# A nanobody against a Micromonospora sigma-70 region 2 protein

The surface covered by this nanobody was mostly helical, with hydrophobic side chains lying among polar and acidic ones. It belonged to an RNA polymerase sigma-70 region 2 domain-containing protein from Micromonospora.

Target sequence: MPVSPVYVVPGPESANDLVKRVADRDRAAFGRLYRRLVRVVFIQVCEIVGRPSVAVAVTRAVFVEVWQLAPRCAVGQVDGLAWVAAIADRRAAERLREIDGPPRPSAPDTTSSSVAN

Starting nanobody: QVQLVESGGGLVQAGGSLRLSCAASGRYFRKLSMGWFRQAPGKEREFVAAITGSGGTTYYADSVKGRFTISRDNAKNTVYLQMNSLKPEDTAVYYCAAKWGAAFDLTKPSFIHYWGQGTQVTVSS

Structure prediction before any mutation:
Amino acid sequence: MPVSPVYVVPGPESANDLVKRVADRDRAAFGRLYRRLVRVVFIQVCEIVGRPSVAVAVTRAVFVEVWQLAPRCAVGQVDGLAWVAAIADRRAAERLREIDGPPRPSAPDTTSSSVAN
Amino acid sequence: QVQLVESGGGLVQAGGSLRLSCAASGRYFRKLSMGWFRQAPGKEREFVAAITGSGGTTYYADSVKGRFTISRDNAKNTVYLQMNSLKPEDTAVYYCAAKWGAAFDLTKPSFIHYWGQGTQVTVSS
């Protein structure tokens, strides 16, 4: 039977426990959280953006944001794994939109804008 | 961002069938895993079925395996839930759900980022 598509490195501490410690500025807990989640975050980001080199950069930004925002967002009643996943999804989707929809060079199009319709 | 609109709910006799549809907005439907959850009165929202964007892999709750089939039409940005052999215990509000990718748990509401408004399914004895 196929199991849940979630892949998380096994460990004695839950991701929720690690996120709570990161909220208290525990750098060792952040290192463990990173090692536990970096593969699943990268896989997820790569599925969204489609390019591994872009996914590396986005994945790094995800964990920077996790470190920066944990004190405000990570406590109590929040599912810490889902919280990290939401950061990953948002950043990857933003980057995807940048990749897929770069504006056309505007110089020739702007000369015709006075009569556009 | 992504808006989800369900249709196809209603009243049906036990043993009957219904087909739910969910239309998704946006240009990135193929990157979304789609699914259905349901919530009966007095119960928590529970997973029913999901289908991944890439590869079309499907997952079903044990209570619906063999009776329900999830499918997607990427050209129409639509996911379907064919519900056969309906039972009174299938009575619930059915919610279309979507999330980016497939790497996180599709069966848990906390990983879902887009929800429809829900459609009522009532199965009478």

All structures and outcomes here were computed, and none was tested at the bench. Residues were numbered sequentially along each chain, without an antibody numbering scheme.

At the start, the binder's CDR3 loop lay across target residues from Val40 to Ile48 and from Asp79 to Ala93, while its CDR1 reached the target's Ile48, Leu96 and Asp100. Each trial mutated the best binder so far, the current lead.

## The CDR3 loop

The first trial, Phe104Ile, ranked far worse than the starting design. The binder's phenylalanine had nestled among the target's Val40, Val41, Gln44, Leu81 and Ala85, and with isoleucine no reliable pose emerged. A smaller, branched side chain probably could not fill this largely hydrophobic site as the flat ring had.

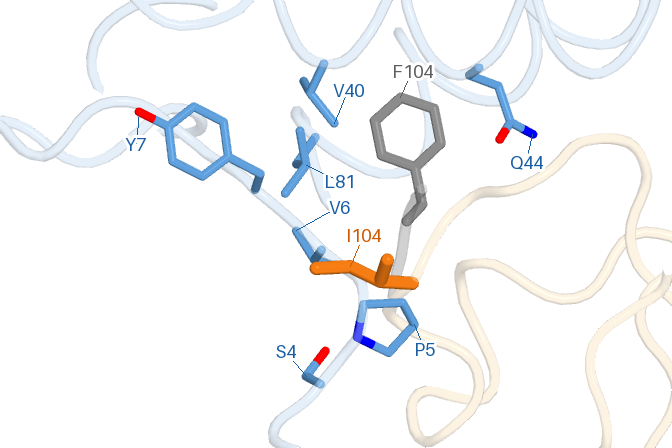
Phe104Ile laid onto the earlier pose, with the old side chain in gray, the new one in orange and target residues including Val40, Gln44 and Leu81 in blue. Here and below, any dashes link polar atoms that lie close in one sampled model; only those that persist from model to model count as bonds in the text.

Lys108Arg ranked better and became the current lead. The lysine had made no lasting contact, whereas arginine formed a salt bridge with the target's Asp79. Both are positive, so the gain may have come from arginine's longer reach and broader charged group.

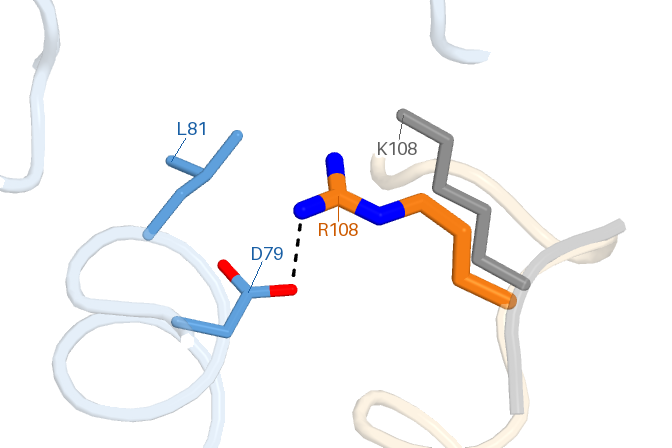
Lys108Arg beside target Asp79 and Leu81.

With Trp100Arg, computed binding went down. Arginine still lay against the target's Ile48 and Ala93 and gained a salt bridge to its Asp89, but came close to its positive Arg97. Backbone hydrogen bonds from binder positions 100 and 102 to target Gln44 also disappeared. Those losses and the charge repulsion plausibly outweighed the new bridge.

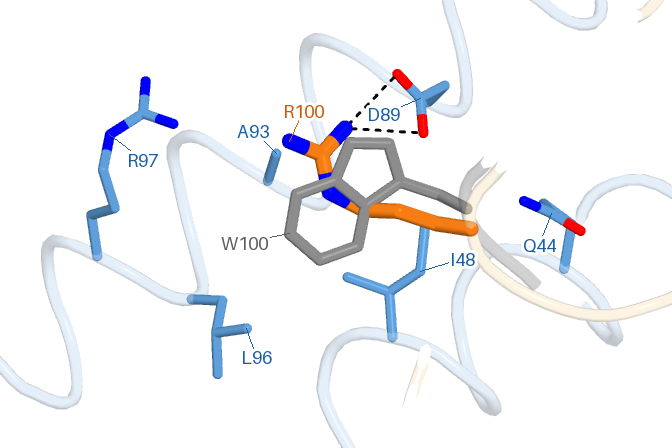
Trp100Arg among target Gln44, Ile48, Asp89, Ala93 and Arg97.

Ala102Trp and Ser110Tyr came together, and the modelled interface deteriorated sharply. At binder position 102, backbone hydrogen bonds to the target's Gln44 and Glu47 gave way to packing against its Ile43 and Glu47, with a hydrogen bond to the latter. The new tyrosine rested on target Asp79 and Ala82 but lacked serine's hydrogen bond to Asp79. Extra bulk apparently did not repay the lost bonds, though either mutation could have been responsible.

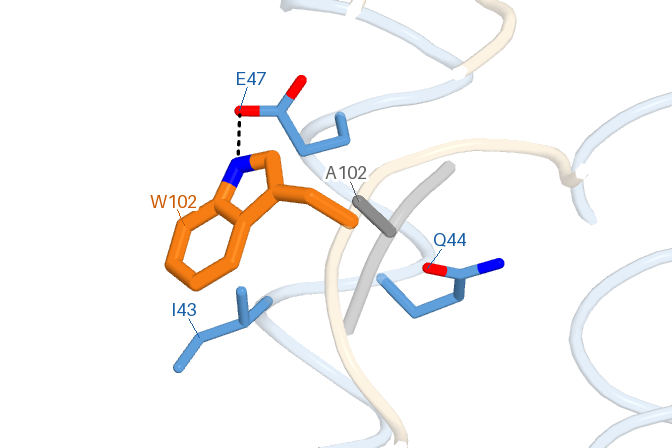
Ala102Trp with target Ile43, Gln44 and Glu47.

Thr107Ser was predicted to be harmless, ranking about the same. Unlike threonine, serine touched the target's Val3, and binder Asp105 gained a hydrogen bond to that residue's backbone. These contacts near the target's N-terminus brought no evident advantage, and the current lead kept threonine.

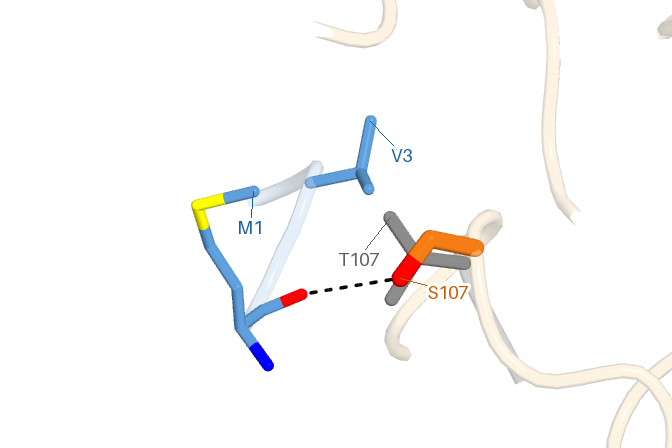
Thr107Ser near target Met1 and Val3.

## CDR1 and the middle of CDR3

Lys31Ser sent computed binding far down. The lysine had lain along the target's Ile48 and Leu96 while hydrogen bonding to the backbone of its Glu47 and Ile48. The serine variant could not be placed with confidence, perhaps because so short a side chain offered neither the packing nor the reach.

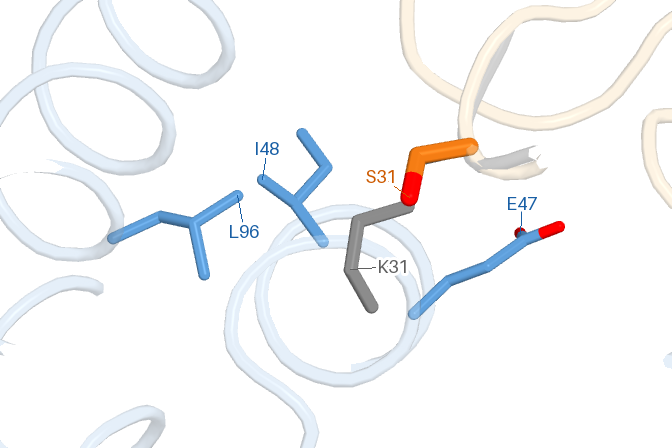
Lys31Ser laid onto the earlier pose, with target Glu47, Ile48 and Leu96.

The pairing of Tyr28Trp with Ala103Asn ranked far worse. Tryptophan stayed against the target's Leu96 but lost tyrosine's packing and hydrogen bond with its Asp100, while asparagine gave up alanine's contacts with target Ile43 and Gln44. The pose shifted, binder Arg27 let go of target Gly101 and Pro103, and binder Ala102 lost its bond to target Gln44. With both loops disturbed, neither mutation could be singled out.

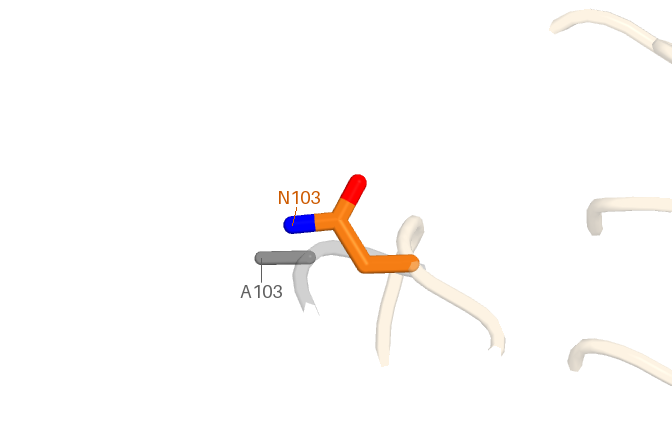
Ala103Asn with the old binder laid onto the new pose and no target residue near enough to draw.

## The face around target Leu81

Phe111Leu left computed binding essentially unchanged and was not carried forward. Leucine preserved the packing against the target's Leu81 and Ala82, though it no longer reached its Ala85. A hydrophobic side chain without a ring seemed sufficient here.

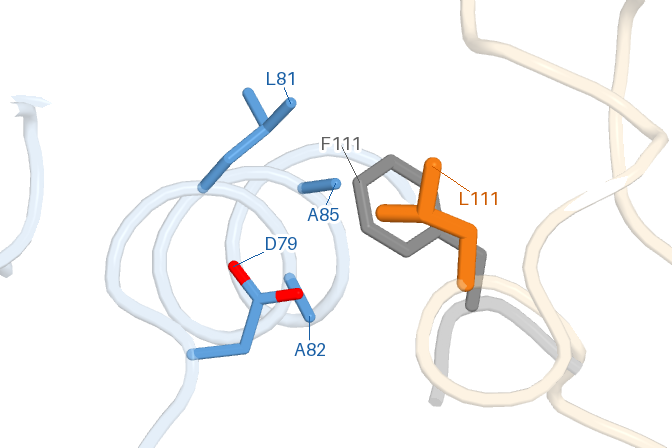
Phe111Leu with target Asp79, Leu81, Ala82 and Ala85.

Phe104Tyr was predicted to be very harmful. The ring still met the target's Val40, Gln44 and Ala85 but lost its Val41 and Leu81, and binder Ala103 came off target Ile43. Burying a hydroxyl is costly without a hydrogen-bond partner. Taken with the isoleucine result, this suggested a site sensitive to both shape and polarity.

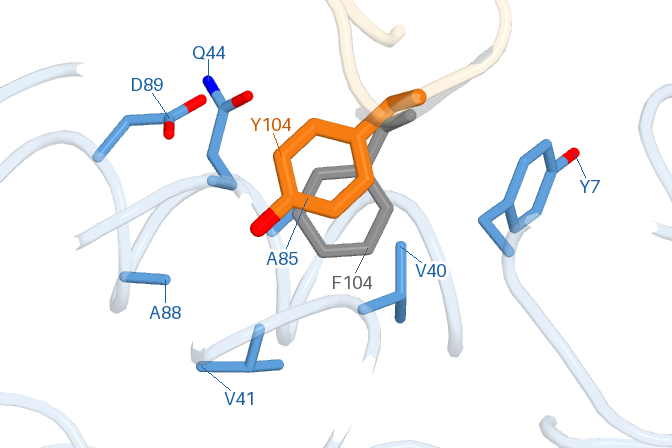
Phe104Tyr among target residues including Val40, Val41, Gln44 and Ala85.

Under Arg108Gln, the modelled interface deteriorated. Neutral glutamine lost the salt bridge to the target's Asp79 and found no stable replacement, and binder Ala103 again parted from target Ile43. Since lysine had not held the bridge either, both charge and geometry probably mattered.

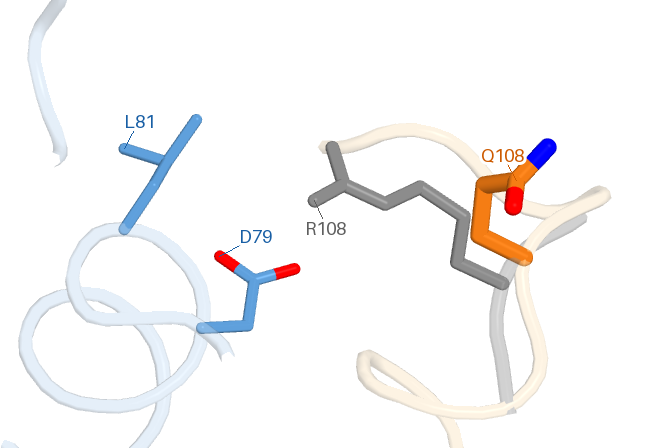
Arg108Gln beside target Asp79 and Leu81.

## Around target Asp100, Asp89 and Gln44

Arg27Leu, in CDR1, ranked far worse. In the current lead, arginine formed a salt bridge with the target's Asp100, hydrogen bonded to the backbone of its Gly101 and leaned on its Pro103. Leucine, shorter and nonpolar, kept none of these contacts, which likely explained the drop.

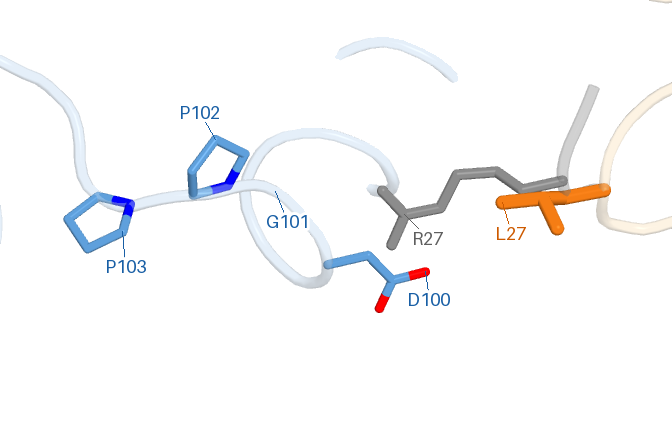
Arg27Leu with target Asp100, Gly101, Pro102 and Pro103.

With His113Glu, in CDR3, computed binding went down steeply. Histidine had rested against the target's Asp89, and the glutamate variant yielded no trustworthy pose. Repulsion between neighbouring carboxylates was a reasonable explanation.

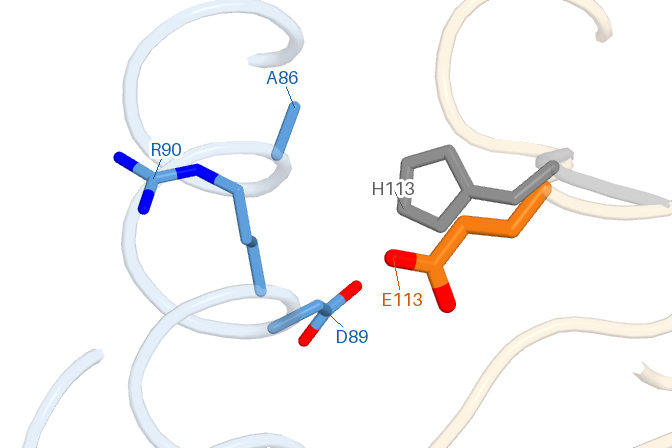
His113Glu laid onto the earlier pose, with target Ala86, Asp89 and Arg90.

Lys99Arg and Ile112Tyr were jointly predicted to be helpful, and both entered the current lead. The lysine had only grazed the target's Gln44 and Asp89, and arginine merely brushed that Gln44. Neither residue at binder position 112 made a persistent target contact. The pose shifted, but the contacts did not explain the gain or show which mutation produced it.

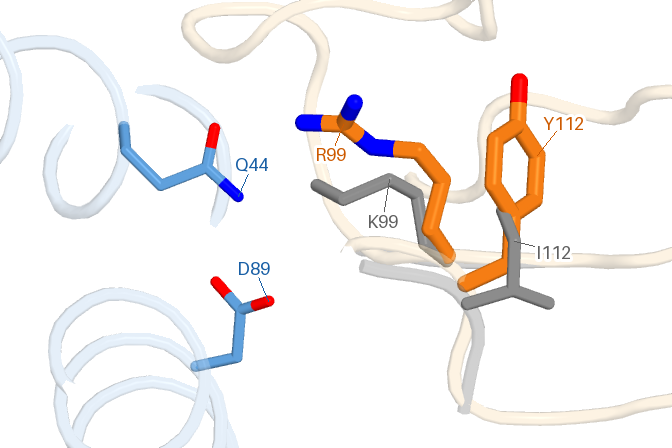
Lys99Arg and Ile112Tyr with target Gln44 and Asp89.

Phe104Pro ranked far worse than this new lead. Of the ring's packing, only a faint touch on the target's Val40 remained. Binder Trp100 and Ala102 lost their backbone bonds to target Gln44, and binder Ala103 left target Ile43. A new salt bridge from binder Arg99 to target Asp89 did not compensate. Proline probably both emptied the hydrophobic site and distorted the loop.

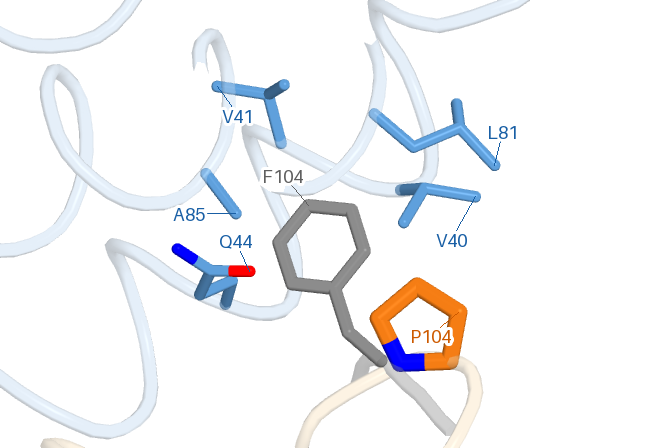
Phe104Pro with target Val40, Val41, Gln44, Leu81 and Ala85.

When Tyr28Phe was combined with Gly101Ser, the modelled interface deteriorated greatly. Phenylalanine kept the packing against the target's Leu96 and Asp100 but had no hydroxyl to bond with the latter. Serine gained packing with target Gln44 and a hydrogen bond to target Glu47, yet binder Trp100 lost its backbone bond to that Gln44, and binder Ala103 slipped off target Ile43. The missing hydroxyl, a crowded CDR3 or both could have been the cause.

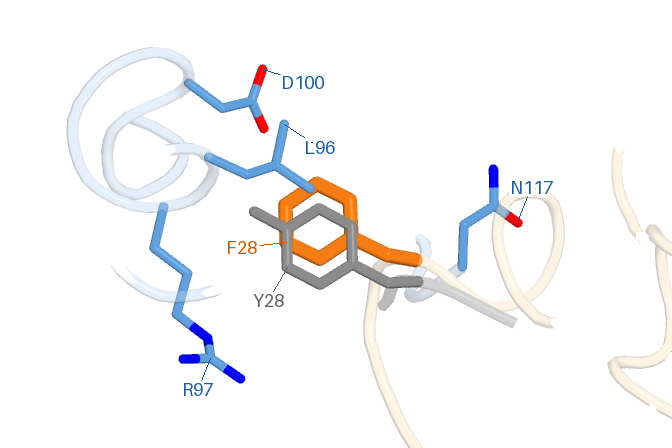
Tyr28Phe with target Leu96, Arg97, Asp100 and Asn117.

## The interface as a whole

The best design carried Lys99Arg, Lys108Arg and Ile112Tyr. It ranked far better than the start, and its interface was predicted with confidence.

Final nanobody: QVQLVESGGGLVQAGGSLRLSCAASGRYFRKLSMGWFRQAPGKEREFVAAITGSGGTTYYADSVKGRFTISRDNAKNTVYLQMNSLKPEDTAVYYCAARWGAAFDLTRPSFYHYWGQGTQVTVSS

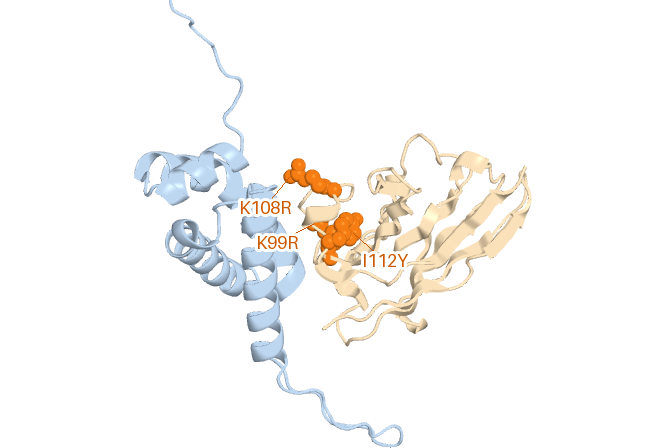
The final complex, with the target in pale blue, the binder in pale orange and the side chains changed from the start as orange spheres.

So what did this target want from a binder? The predictions favored phenylalanine at binder position 104, in the hydrophobic site around target Val41 and Leu81, and tryptophan at binder position 100, over target Ile48 and Ala93. Between them, they favored keeping the small residues of the loop whose backbone bonded to target Gln44. Binder position 111 accepted either phenylalanine or leucine.

Around that core, they favored long, positive side chains on the binder: Arg108 for target Asp79, Arg27 for the target stretch from Asp100 to Pro103, and Lys31 for the backbone of target Glu47 and Ile48. Binder His113 suited target Asp89. The binder's Tyr28 and Ser110 also looked worth keeping, as did Arg99 with Tyr112, although that evidence came only from paired mutations.

The predictions argued against isoleucine, tyrosine or proline at binder position 104, an acid facing target Asp89, arginine at binder position 100 near target Arg97, and new side-chain contacts gained at the expense of the backbone hydrogen bonds to target Gln44.